The surface at issue is mostly helix. It belongs to a response regulator transcription factor from Bradyrhizobium liaoningense, and it combines a stretch near the start of the chain with two later helices and the short loop between them. The binder covering it is a nanobody of 126 residues. All the structures and binding outcomes here come from computation, and none from measurement.

The target sequence: MAAGRVAICPEISEAIARSRLQDDASVIDTLSPREFEILRMLLDGRSAEEIAAAFNLSPKTVSNYHYAIKSKLGVSSDVELVLFGLRSSLIALVEERKH

The starting nanobody: DVQLVESGGGLVQAGGSLRVSCAASGRTFSNYIMGWFRQAPGKEREFVAAITLFGLSTYYADSVKGRFTISRDSAKNTVYLQMNSLKPEDTAVYYCAAMRPPFDPGRLGPEEFDYWGQGTQVTVSS

Predicted complex (target, then binder):
């Protein structure tokens, strides 16, 4: 018997994963529709200038959205924002063409 | 339903180092900002350090900058506070804390934190 080792069974692993997904979904649901649209563009690698142009917004307004999105997701940098997008499956590192 | 448990406190001489740890149980704190606070006898609980959910941004009280380092290990669901160049003024009960978003780095008072540990005593002798 492997005494003293903690074995992670599938049920515990699934419960941990479900808790994380529920937390991420809950946080994402606090975003307004416009905030979510801007989040999608940020995660697609669009610049603040591209976002401003796409929505006919001022640079200050885009800056305010950018700050509000990071605040609501619990991050304070763009690197963390991308990491959140990857963890929550809003983006993927590798895409394959669908067919 | 979630618990924060601090460990690693103790007695240390001035100029020494100590590392305190905070283990979270019950669920992961993957969406939480983690922090350390301290309370000396007869004083209010004060902010020491905070770290964002991916560990890439850290914040410190002026009194500990350059001496203390907060870090986290998401695989172990654990937060650390490395305390170097300790002074008698650092003597306190150290509390681990967690907060849910939204996050504002300009507002890191104890009222912003939802979950608290029971604390670990750190004593720095002169």
């Amino acid at each position: 018997m492997a005494a003293g080792r903690v074995a992670i069974c599938p049920e515990i692993s699934e419960a941990i994963a479900r808790s994380r997904l529920q937390d991420d979904a809950s946080v994402i649901d606090t975003l307004s529709p416009r905030e979510f649209e801007i989040l999608r563009m940020l995660l697609d690698g669009r610049s603040a200038e591209e976002i401003a142009a796409a929505f006919n917004l001022s640079p200050k307004t885009v800056s305010n959205y950018h700050y509000a999105i990071k605040s609501k997701l619990g991050v304070s940098s763009d690197v963390e924002l991308v990491l959140f997008g990857l963890r929550s499956s809003l983006i993927a590192l590798v895409e394959e063409r669908k067919h | 339903d979630v618990q924060l448990v601090e460990s690693g406190g103790g007695l240390v001489q001035a100029g020494g180092s100590l590392r305190v740890s905070c283990a979270a149980s019950g669920r992961t704190f993957s969406n939480y900002i983690m922090g350390w606070f301290r309370q000396a006898p007869g004083k209010e609980r004060e902010f020491v350090a905070a770290i964002t959910l991916f560990g890439l941004s850290t914040y410190y009280a002026d009194s500990v900058k350059g001496r203390f380092t907060i870090s986290r290990d998401s695989a172990k669901n654990t937060v650390y506070l490395q305390m170097n160049s300790l002074k008698p003024e650092d003597t306190a009960v150290y509390y681990c804390a967690a907060m849910r978003p939204p996050f504002d780095p300009g507002r890191l008072g104890p009222e912003e934190f939802d979950y608290w540990g029971q604390g670990t005593q750190v004593t720095v002798s002169s």

Residues are numbered sequentially along each chain, not by an antibody scheme. Every substitution is in the binder, and each step is compared with the parent sequence, meaning the best design so far.

The first step is Phe54→Leu/Ser57→Arg, both in the CDR2 loop. Phe54 lies against the target's Val75, Glu80, Leu83, Phe84 and Arg87, while Ser57 hydrogen-bonds to target Ser76. The variant is predicted to underperform the parent sequence badly, and it has no reliable modelled placement. Leucine may fill the largely hydrophobic patch less well, or arginine may crowd the target's loop.

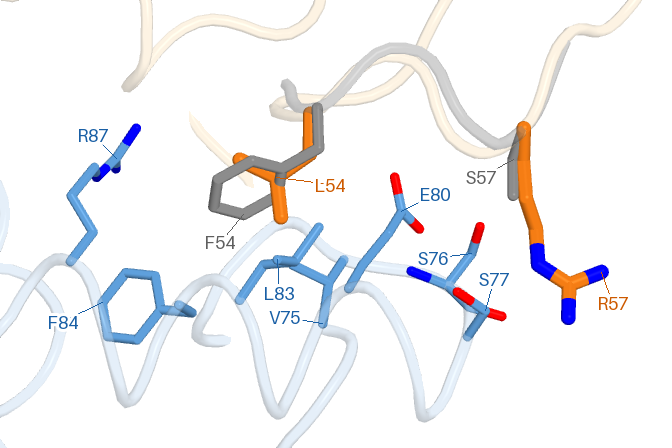
Phe54→Leu/Ser57→Arg overlaid on the parent's pose near target Ser76, Glu80 and Phe84, with old side chains in gray, new ones in orange and target residues in blue. Here and below, any dashes link polar atoms that lie close in one sampled model; the description keeps to bonds found in a majority of the models.

Next comes Asn31→Phe/Tyr59→Phe. Asn31, in CDR1, hydrogen-bonds to the target's Asp23 backbone, Asp24 and Arg87, and Tyr59 to target Ser76. The model reports severely impaired binding and cannot settle on a complex. Both substitutions remove hydrogen-bonding groups, a plausible cost beside such polar partners.

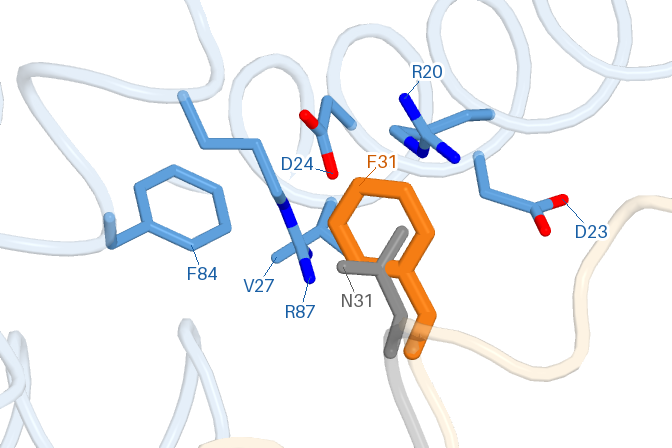
Asn31→Phe overlaid on the parent's pose, with target Asp23, Asp24 and Arg87.

Step three is Arg27→Ser/Asn31→Arg/Leu53→Val. Arg27 makes a salt bridge with target Asp23 and a hydrogen bond to Ser19, Asn31 has its polar partners, and Leu53 rests on target Gly74. With these substitutions the complex is expected to form less readily. Its geometry is uncertain, but serine cannot keep the salt bridge, and Arg31 would bring positive charge close to the target's Arg87.

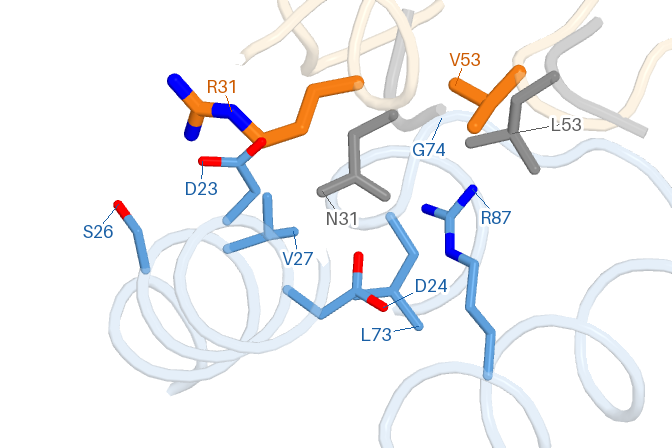
Asn31→Arg and Leu53→Val, with target Asp23, Asp24, Gly74 and Arg87.

Thr28→Ser/Leu53→Ile/Met99→Lys involves all three CDRs. Thr28 grazes target Ile16 and Asp23, Leu53 sits on Gly74, and Met99 has no lasting contact. Predicted affinity stands far above that of the parent sequence, and this variant takes its place.

Ser28 nestles against target Ile16 and Arg20, with a backbone hydrogen bond to Ser19. Ile53 reaches beyond Gly74 to Val75 and Phe84, so its branched shape may suit this hydrophobic spot. Lys99 stays out of contact. Elsewhere, the binder's Arg100 gains a salt bridge to Asp23, while the hydrogen bonds from Arg27 to Ser19 and from Asn31 to Arg87 lapse. The step cannot divide the credit among its substitutions.

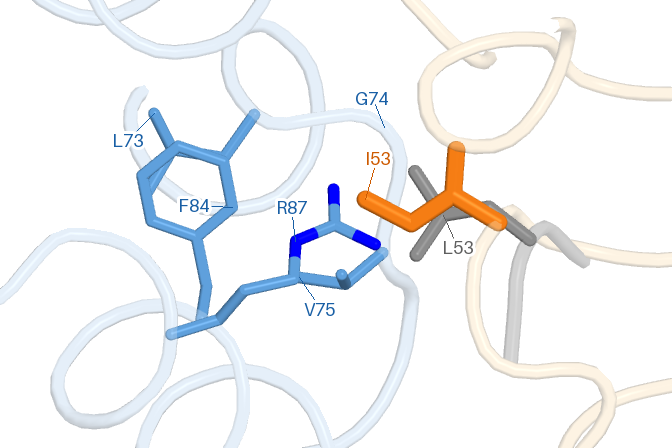
Leu53→Ile, with target Gly74, Val75 and Phe84.

In Ile33→Leu/Phe54→Trp/Asp104→Ser, Phe54 is the residue with extensive contacts, since Ile33 only brushes target Gly74 and Asp104 only brushes Tyr67. Swap in all three and the nanobody ends up a much weaker predicted binder, with no dependable pose. Tryptophan may be too large for the phenylalanine's site, though it is not tested alone.

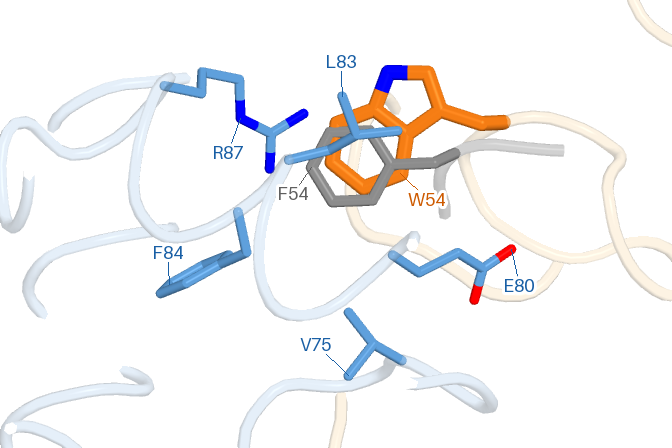
Phe54→Trp, with target Val75, Glu80, Leu83, Phe84 and Arg87.

The sixth step is Asn31→Thr/Phe113→Tyr. Asn31 now leans on target Asp23 and hydrogen-bonds to Asp24, while Phe113 in CDR3 makes no steady contact. The variant outbinds the parent sequence in the prediction and is carried forward.

Thr31 keeps both contacts, restores the hydrogen bond to target Arg87 and adds packing against Val27. A hydroxyl paired with a methyl seems well suited to charged residues bordering a valine. Tyr113 remains off the interface, though a contribution cannot be excluded. The binder's Ser57 loses its bond to Ser76, and Phe103 loses some packing on the same target loop.

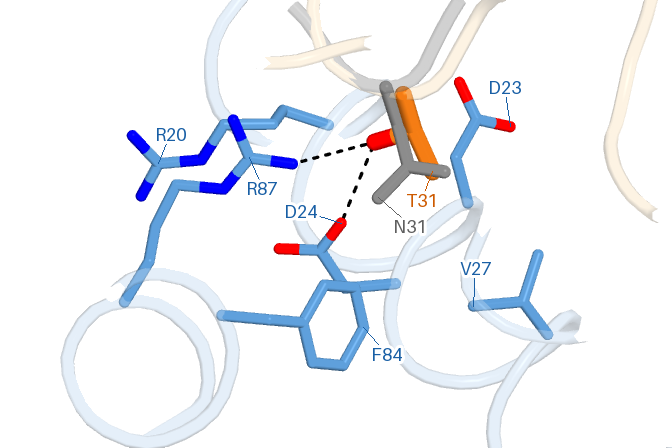
Asn31→Thr, with target Asp23, Asp24, Val27 and Arg87.

Then comes Ser30→Lys/Gly55→Ser/Pro101→Gly. Ser30 touches target Arg20 and bonds through its backbone to Arg87, Gly55 skims Glu80, and Pro101 covers Val27, Leu73 and Gly74. The computed result is sharply impaired binding, without a trustworthy structure. Lysine may be repelled by the target's arginines, and glycine gives up both the packing and the rigidity of proline.

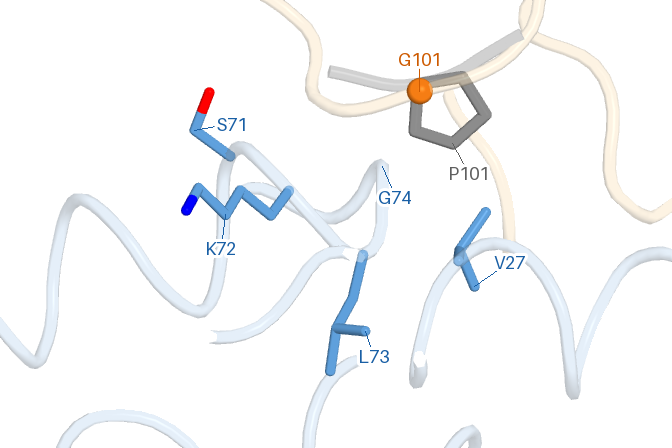
Pro101→Gly overlaid on the parent's pose, with target Val27, Leu73 and Gly74.

Step eight is Leu56→Arg/Pro105→Tyr. Leu56 lies across target Val79 and Glu80, and Pro105 just reaches Tyr67. After these substitutions the complex is predicted to form far less readily.

Arg56 contacts Glu80 and hydrogen-bonds to it through the backbone, but forms no salt bridge and leaves Val79. Tyr105 finds the target's Val75 backbone and Ser76. Ser57 trades Glu80 for Ser76, and Thr31 loses its bonds to Asp24 and Arg87. The new contacts apparently do not repay the lost ones.

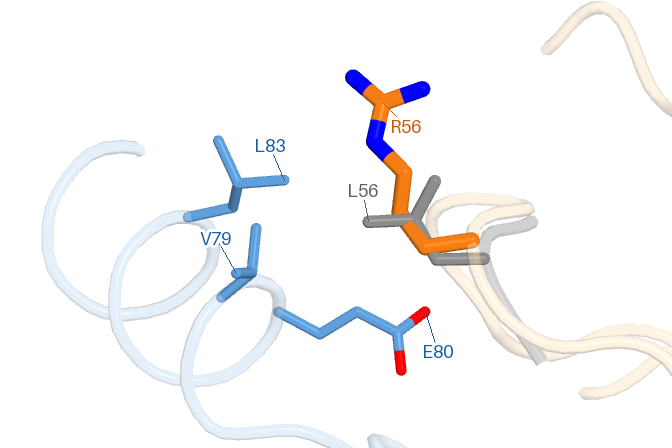
Leu56→Arg, with target Val79, Glu80 and Leu83.

In Ser30→Ala/Tyr32→His/Ile53→His, Ser30 starts out against target Arg20 and Arg87, and Tyr32 lightly touches Asp23. Ile53 has a backbone hydrogen bond to Gly74 and contacts with Val75 and Phe84. Modelled affinity stands below that of the parent sequence.

Ala30 and His32 reproduce the old contacts. His53 hydrogen-bonds to the target backbone at Leu73 and Gly74 but lets go of Val75 and Phe84, suggesting that hydrophobic contact is worth more here.

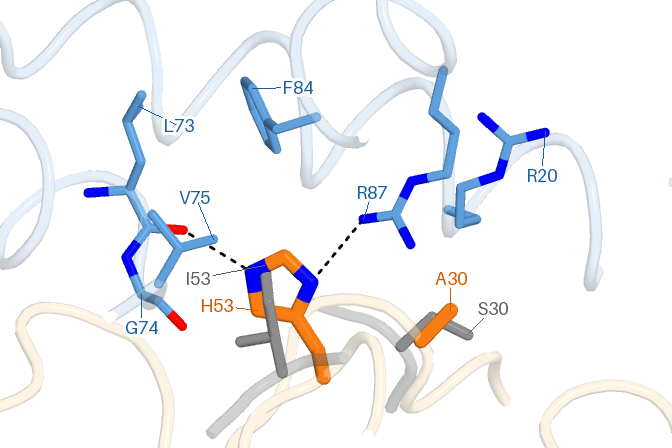
Ile53→His and Ser30→Ala, with target Arg20, Gly74, Val75, Phe84 and Arg87.

Phe54→Tyr/Gly55→Tyr alters neighbors in CDR2, one seated among target Val75, Leu83 and Phe84, the other at the edge of Glu80. Put in both tyrosines and the expected result is a far weaker binder, which the model cannot place with confidence. The added hydroxyl at 54 may lack room, or the turn may need glycine's flexibility at 55.

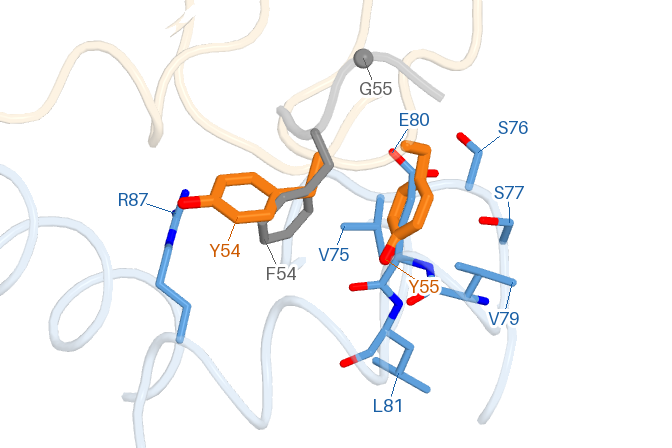
Phe54→Tyr/Gly55→Tyr overlaid on the parent's pose, with target Val75, Val79, Glu80 and Arg87.

Step eleven is Ile53→Leu/Leu56→Tyr/Asp104→Asn. Ile53 meets target Gly74, Val75 and Phe84, Leu56 meets Val79 and Glu80, and Asp104 grazes Tyr67 and Ser71. The variant is predicted to fall far short of the parent sequence, and no clear pose emerges. Reshaping two hydrophobic CDR2 contacts at once is a plausible cause, particularly as the earlier Leu53 reached only Gly74.

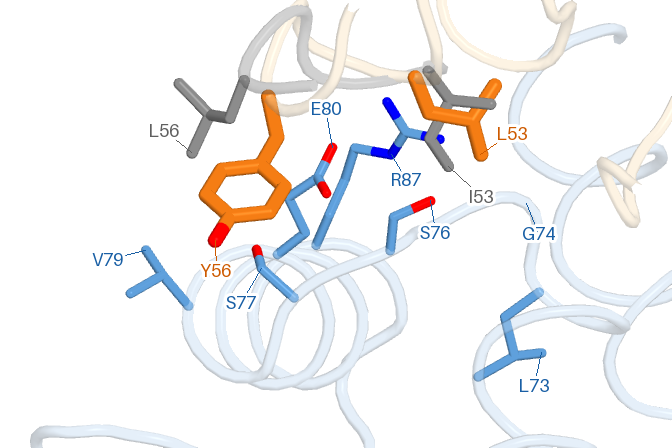
Leu56→Tyr and Ile53→Leu overlaid on the parent's pose, with target Gly74, Val79 and Glu80.

Ser28→Trp is a single substitution where the binder meets target Ile16 and Arg20 and its backbone bonds to Ser19. The model gives greatly impaired binding and no convincing complex. The indole ring is probably too bulky for so close an approach to the helix.

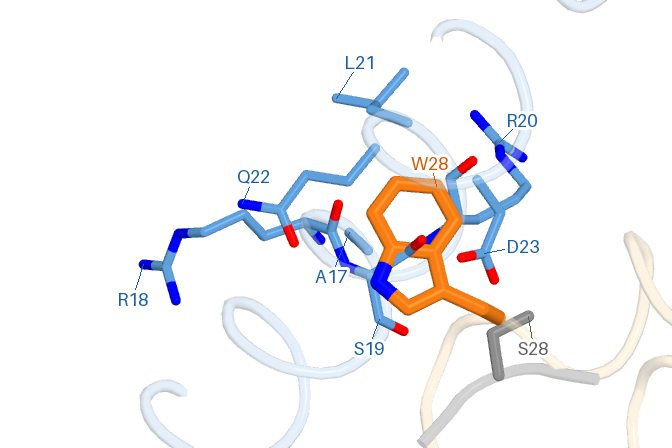
Ser28→Trp overlaid on the parent's pose, with target Ser19, Arg20 and Asp23.

Ser28→Thr returns the starting residue to that same spot against target Ile16, Ser19 and Arg20. With this substitution, the complex is computed to form less readily. Thr28 touches all three residues, but the backbone hydrogen bond to Ser19 is gone. Even an extra methyl seems to hold the loop off the helix, which supports a role for Ser28 in the gain at step four.

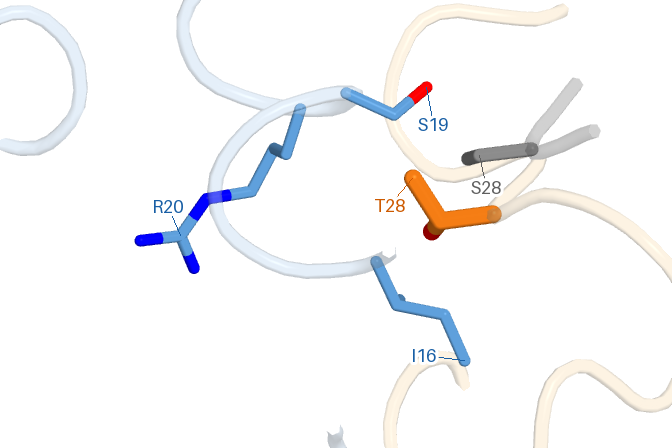
Ser28→Thr, with target Ile16, Ser19 and Arg20.

Next is Ser28→Val/Phe54→Trp/Pro102→Tyr. Ser28 sits by target Ser19, Phe54 occupies the patch around Leu83 and Phe84, and Pro102 skims Ser71 and Lys72. Predicted affinity lands far below the parent's, with the pose unresolved. All three side chains grow, and valine has the branched shape that threonine brought to position 28, so crowding is a reasonable guess.

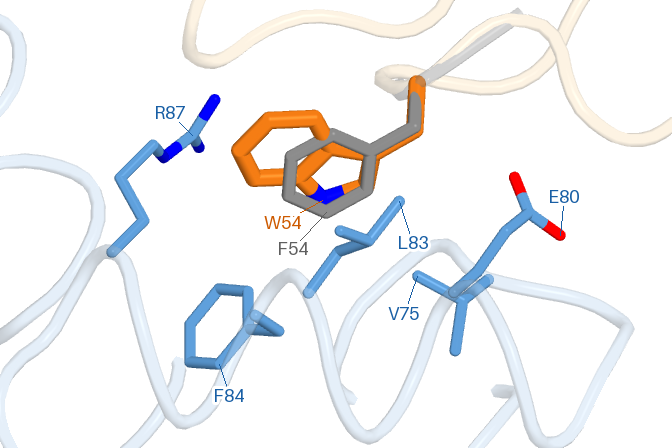
Phe54→Trp overlaid on the parent's pose, with target Val75, Leu83, Phe84 and Arg87.

Step fifteen is Ser30→Thr/Ile33→Leu/Phe54→Tyr. Ser30 adjoins target Arg20 and Arg87, Ile33 hardly reaches Gly74, and Phe54 lies in its usual patch. Make these swaps and the modelled binder ends up much weaker, again lacking a credible placement. Tyr54 is the substitution shared with step ten, which casts suspicion on its hydroxyl without isolating it.

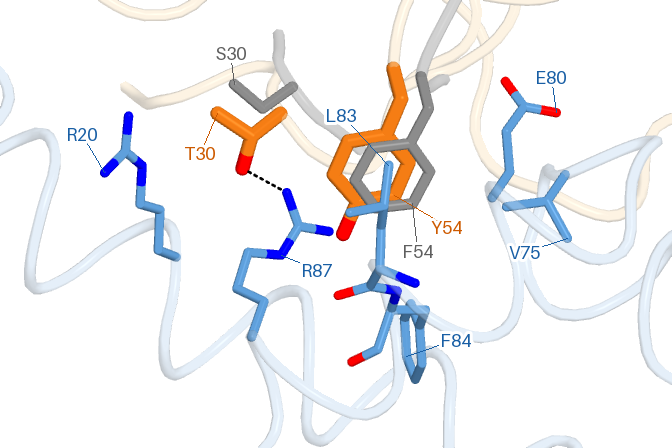
Phe54→Tyr and Ser30→Thr, with target Arg20, Leu83, Phe84 and Arg87.

Pro101→Gly/Phe103→Leu/Pro105→Arg reworks CDR3. Pro101 covers target Val27, Leu73 and Gly74, the Phe103 backbone hydrogen-bonds to Ser71, and Pro105 brushes Tyr67. The variant underperforms the parent sequence by a wide predicted margin.

Gly101 only grazes the target, Leu103 and Arg105 make no lasting contact, and Thr31 loses its bonds to Asp24 and Arg87. Small gains at the binder's Ser28 and Ile33 evidently do not compensate. Removing two prolines may leave the loop too flexible to hold its position.

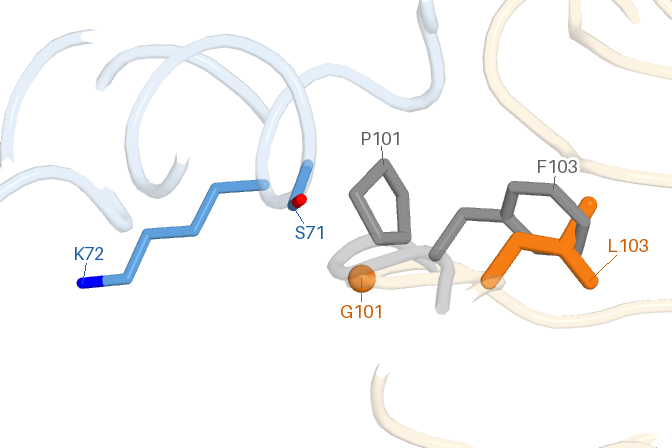
Pro101→Gly and Phe103→Leu near target Ser71 and Lys72, with the parent overlaid on the new pose.

Step seventeen is Phe103→Leu alone, at the residue whose backbone bonds to target Ser71. The model output is improved binding, and the substitution is kept.

Leu103 preserves those bonds and adds packing on Gly74, while the binder's Ser57 switches from Glu80 back to Ser76. The smaller side chain may fit more snugly against the target's loop. The previous step's loss therefore probably comes from the proline substitutions, or from their combination with leucine.

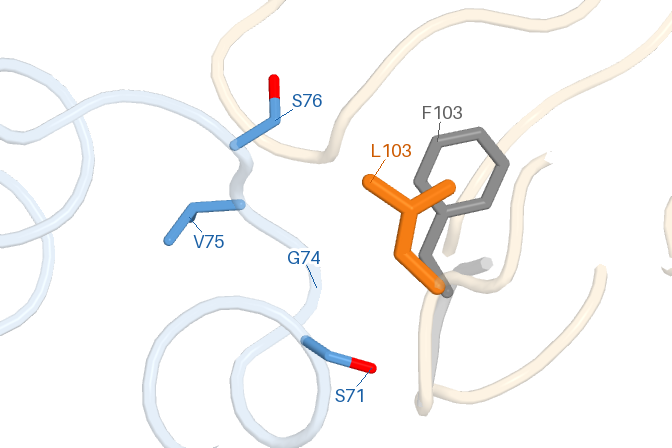
Phe103→Leu, with target Ser71, Gly74, Val75 and Ser76.

This variant is the best overall. It carries Thr28→Ser/Asn31→Thr/Leu53→Ile/Met99→Lys/Phe103→Leu/Phe113→Tyr, has a confidently modelled interface, and is predicted to bind far better than the starting nanobody.

Its sequence: DVQLVESGGGLVQAGGSLRVSCAASGRSFSTYIMGWFRQAPGKEREFVAAITIFGLSTYYADSVKGRFTISRDSAKNTVYLQMNSLKPEDTAVYYCAAKRPPLDPGRLGPEEYDYWGQGTQVTVSS

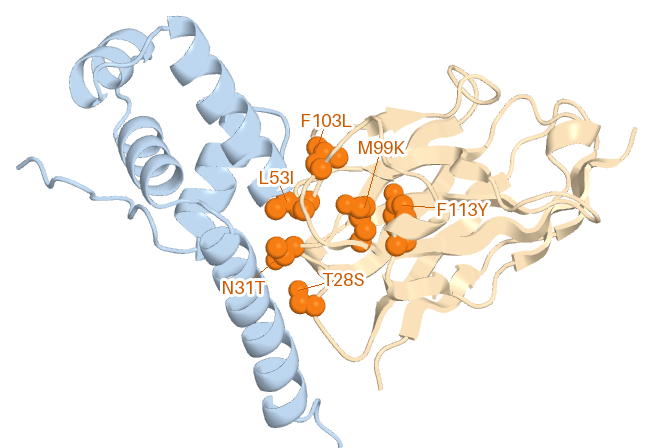
The whole final complex, with the target in pale blue, the binder in pale orange and the side chains that differ from the start as orange spheres.

For this target, the predictions favor closely fitted hydrophobic side chains in CDR2: Ile53 against target Gly74, Val75 and Phe84, Phe54 among Val75, Leu83 and Phe84, and Leu56 on Val79. Beside them, the binder's Thr52 and Ser57 supply hydrogen bonds to Glu80 and Ser76. In CDR1 they favor small polar residues, with Ser28 near target Ser19 and Thr31 linking Asp24 and Arg87, while the binder's Arg27 and Arg100 pair with Asp23. In CDR3 they favor Pro101 over target Val27 and Leu73, and Leu103 on Gly74 with its backbone bonded to Ser71.

The clearest thing to avoid is extra bulk at binder position 28. The predictions also discourage large side chains at 31, polar ones at 53 and 56, glycine at 101 and any tested replacement of Phe54, although those warnings all rest on substitutions made in combination.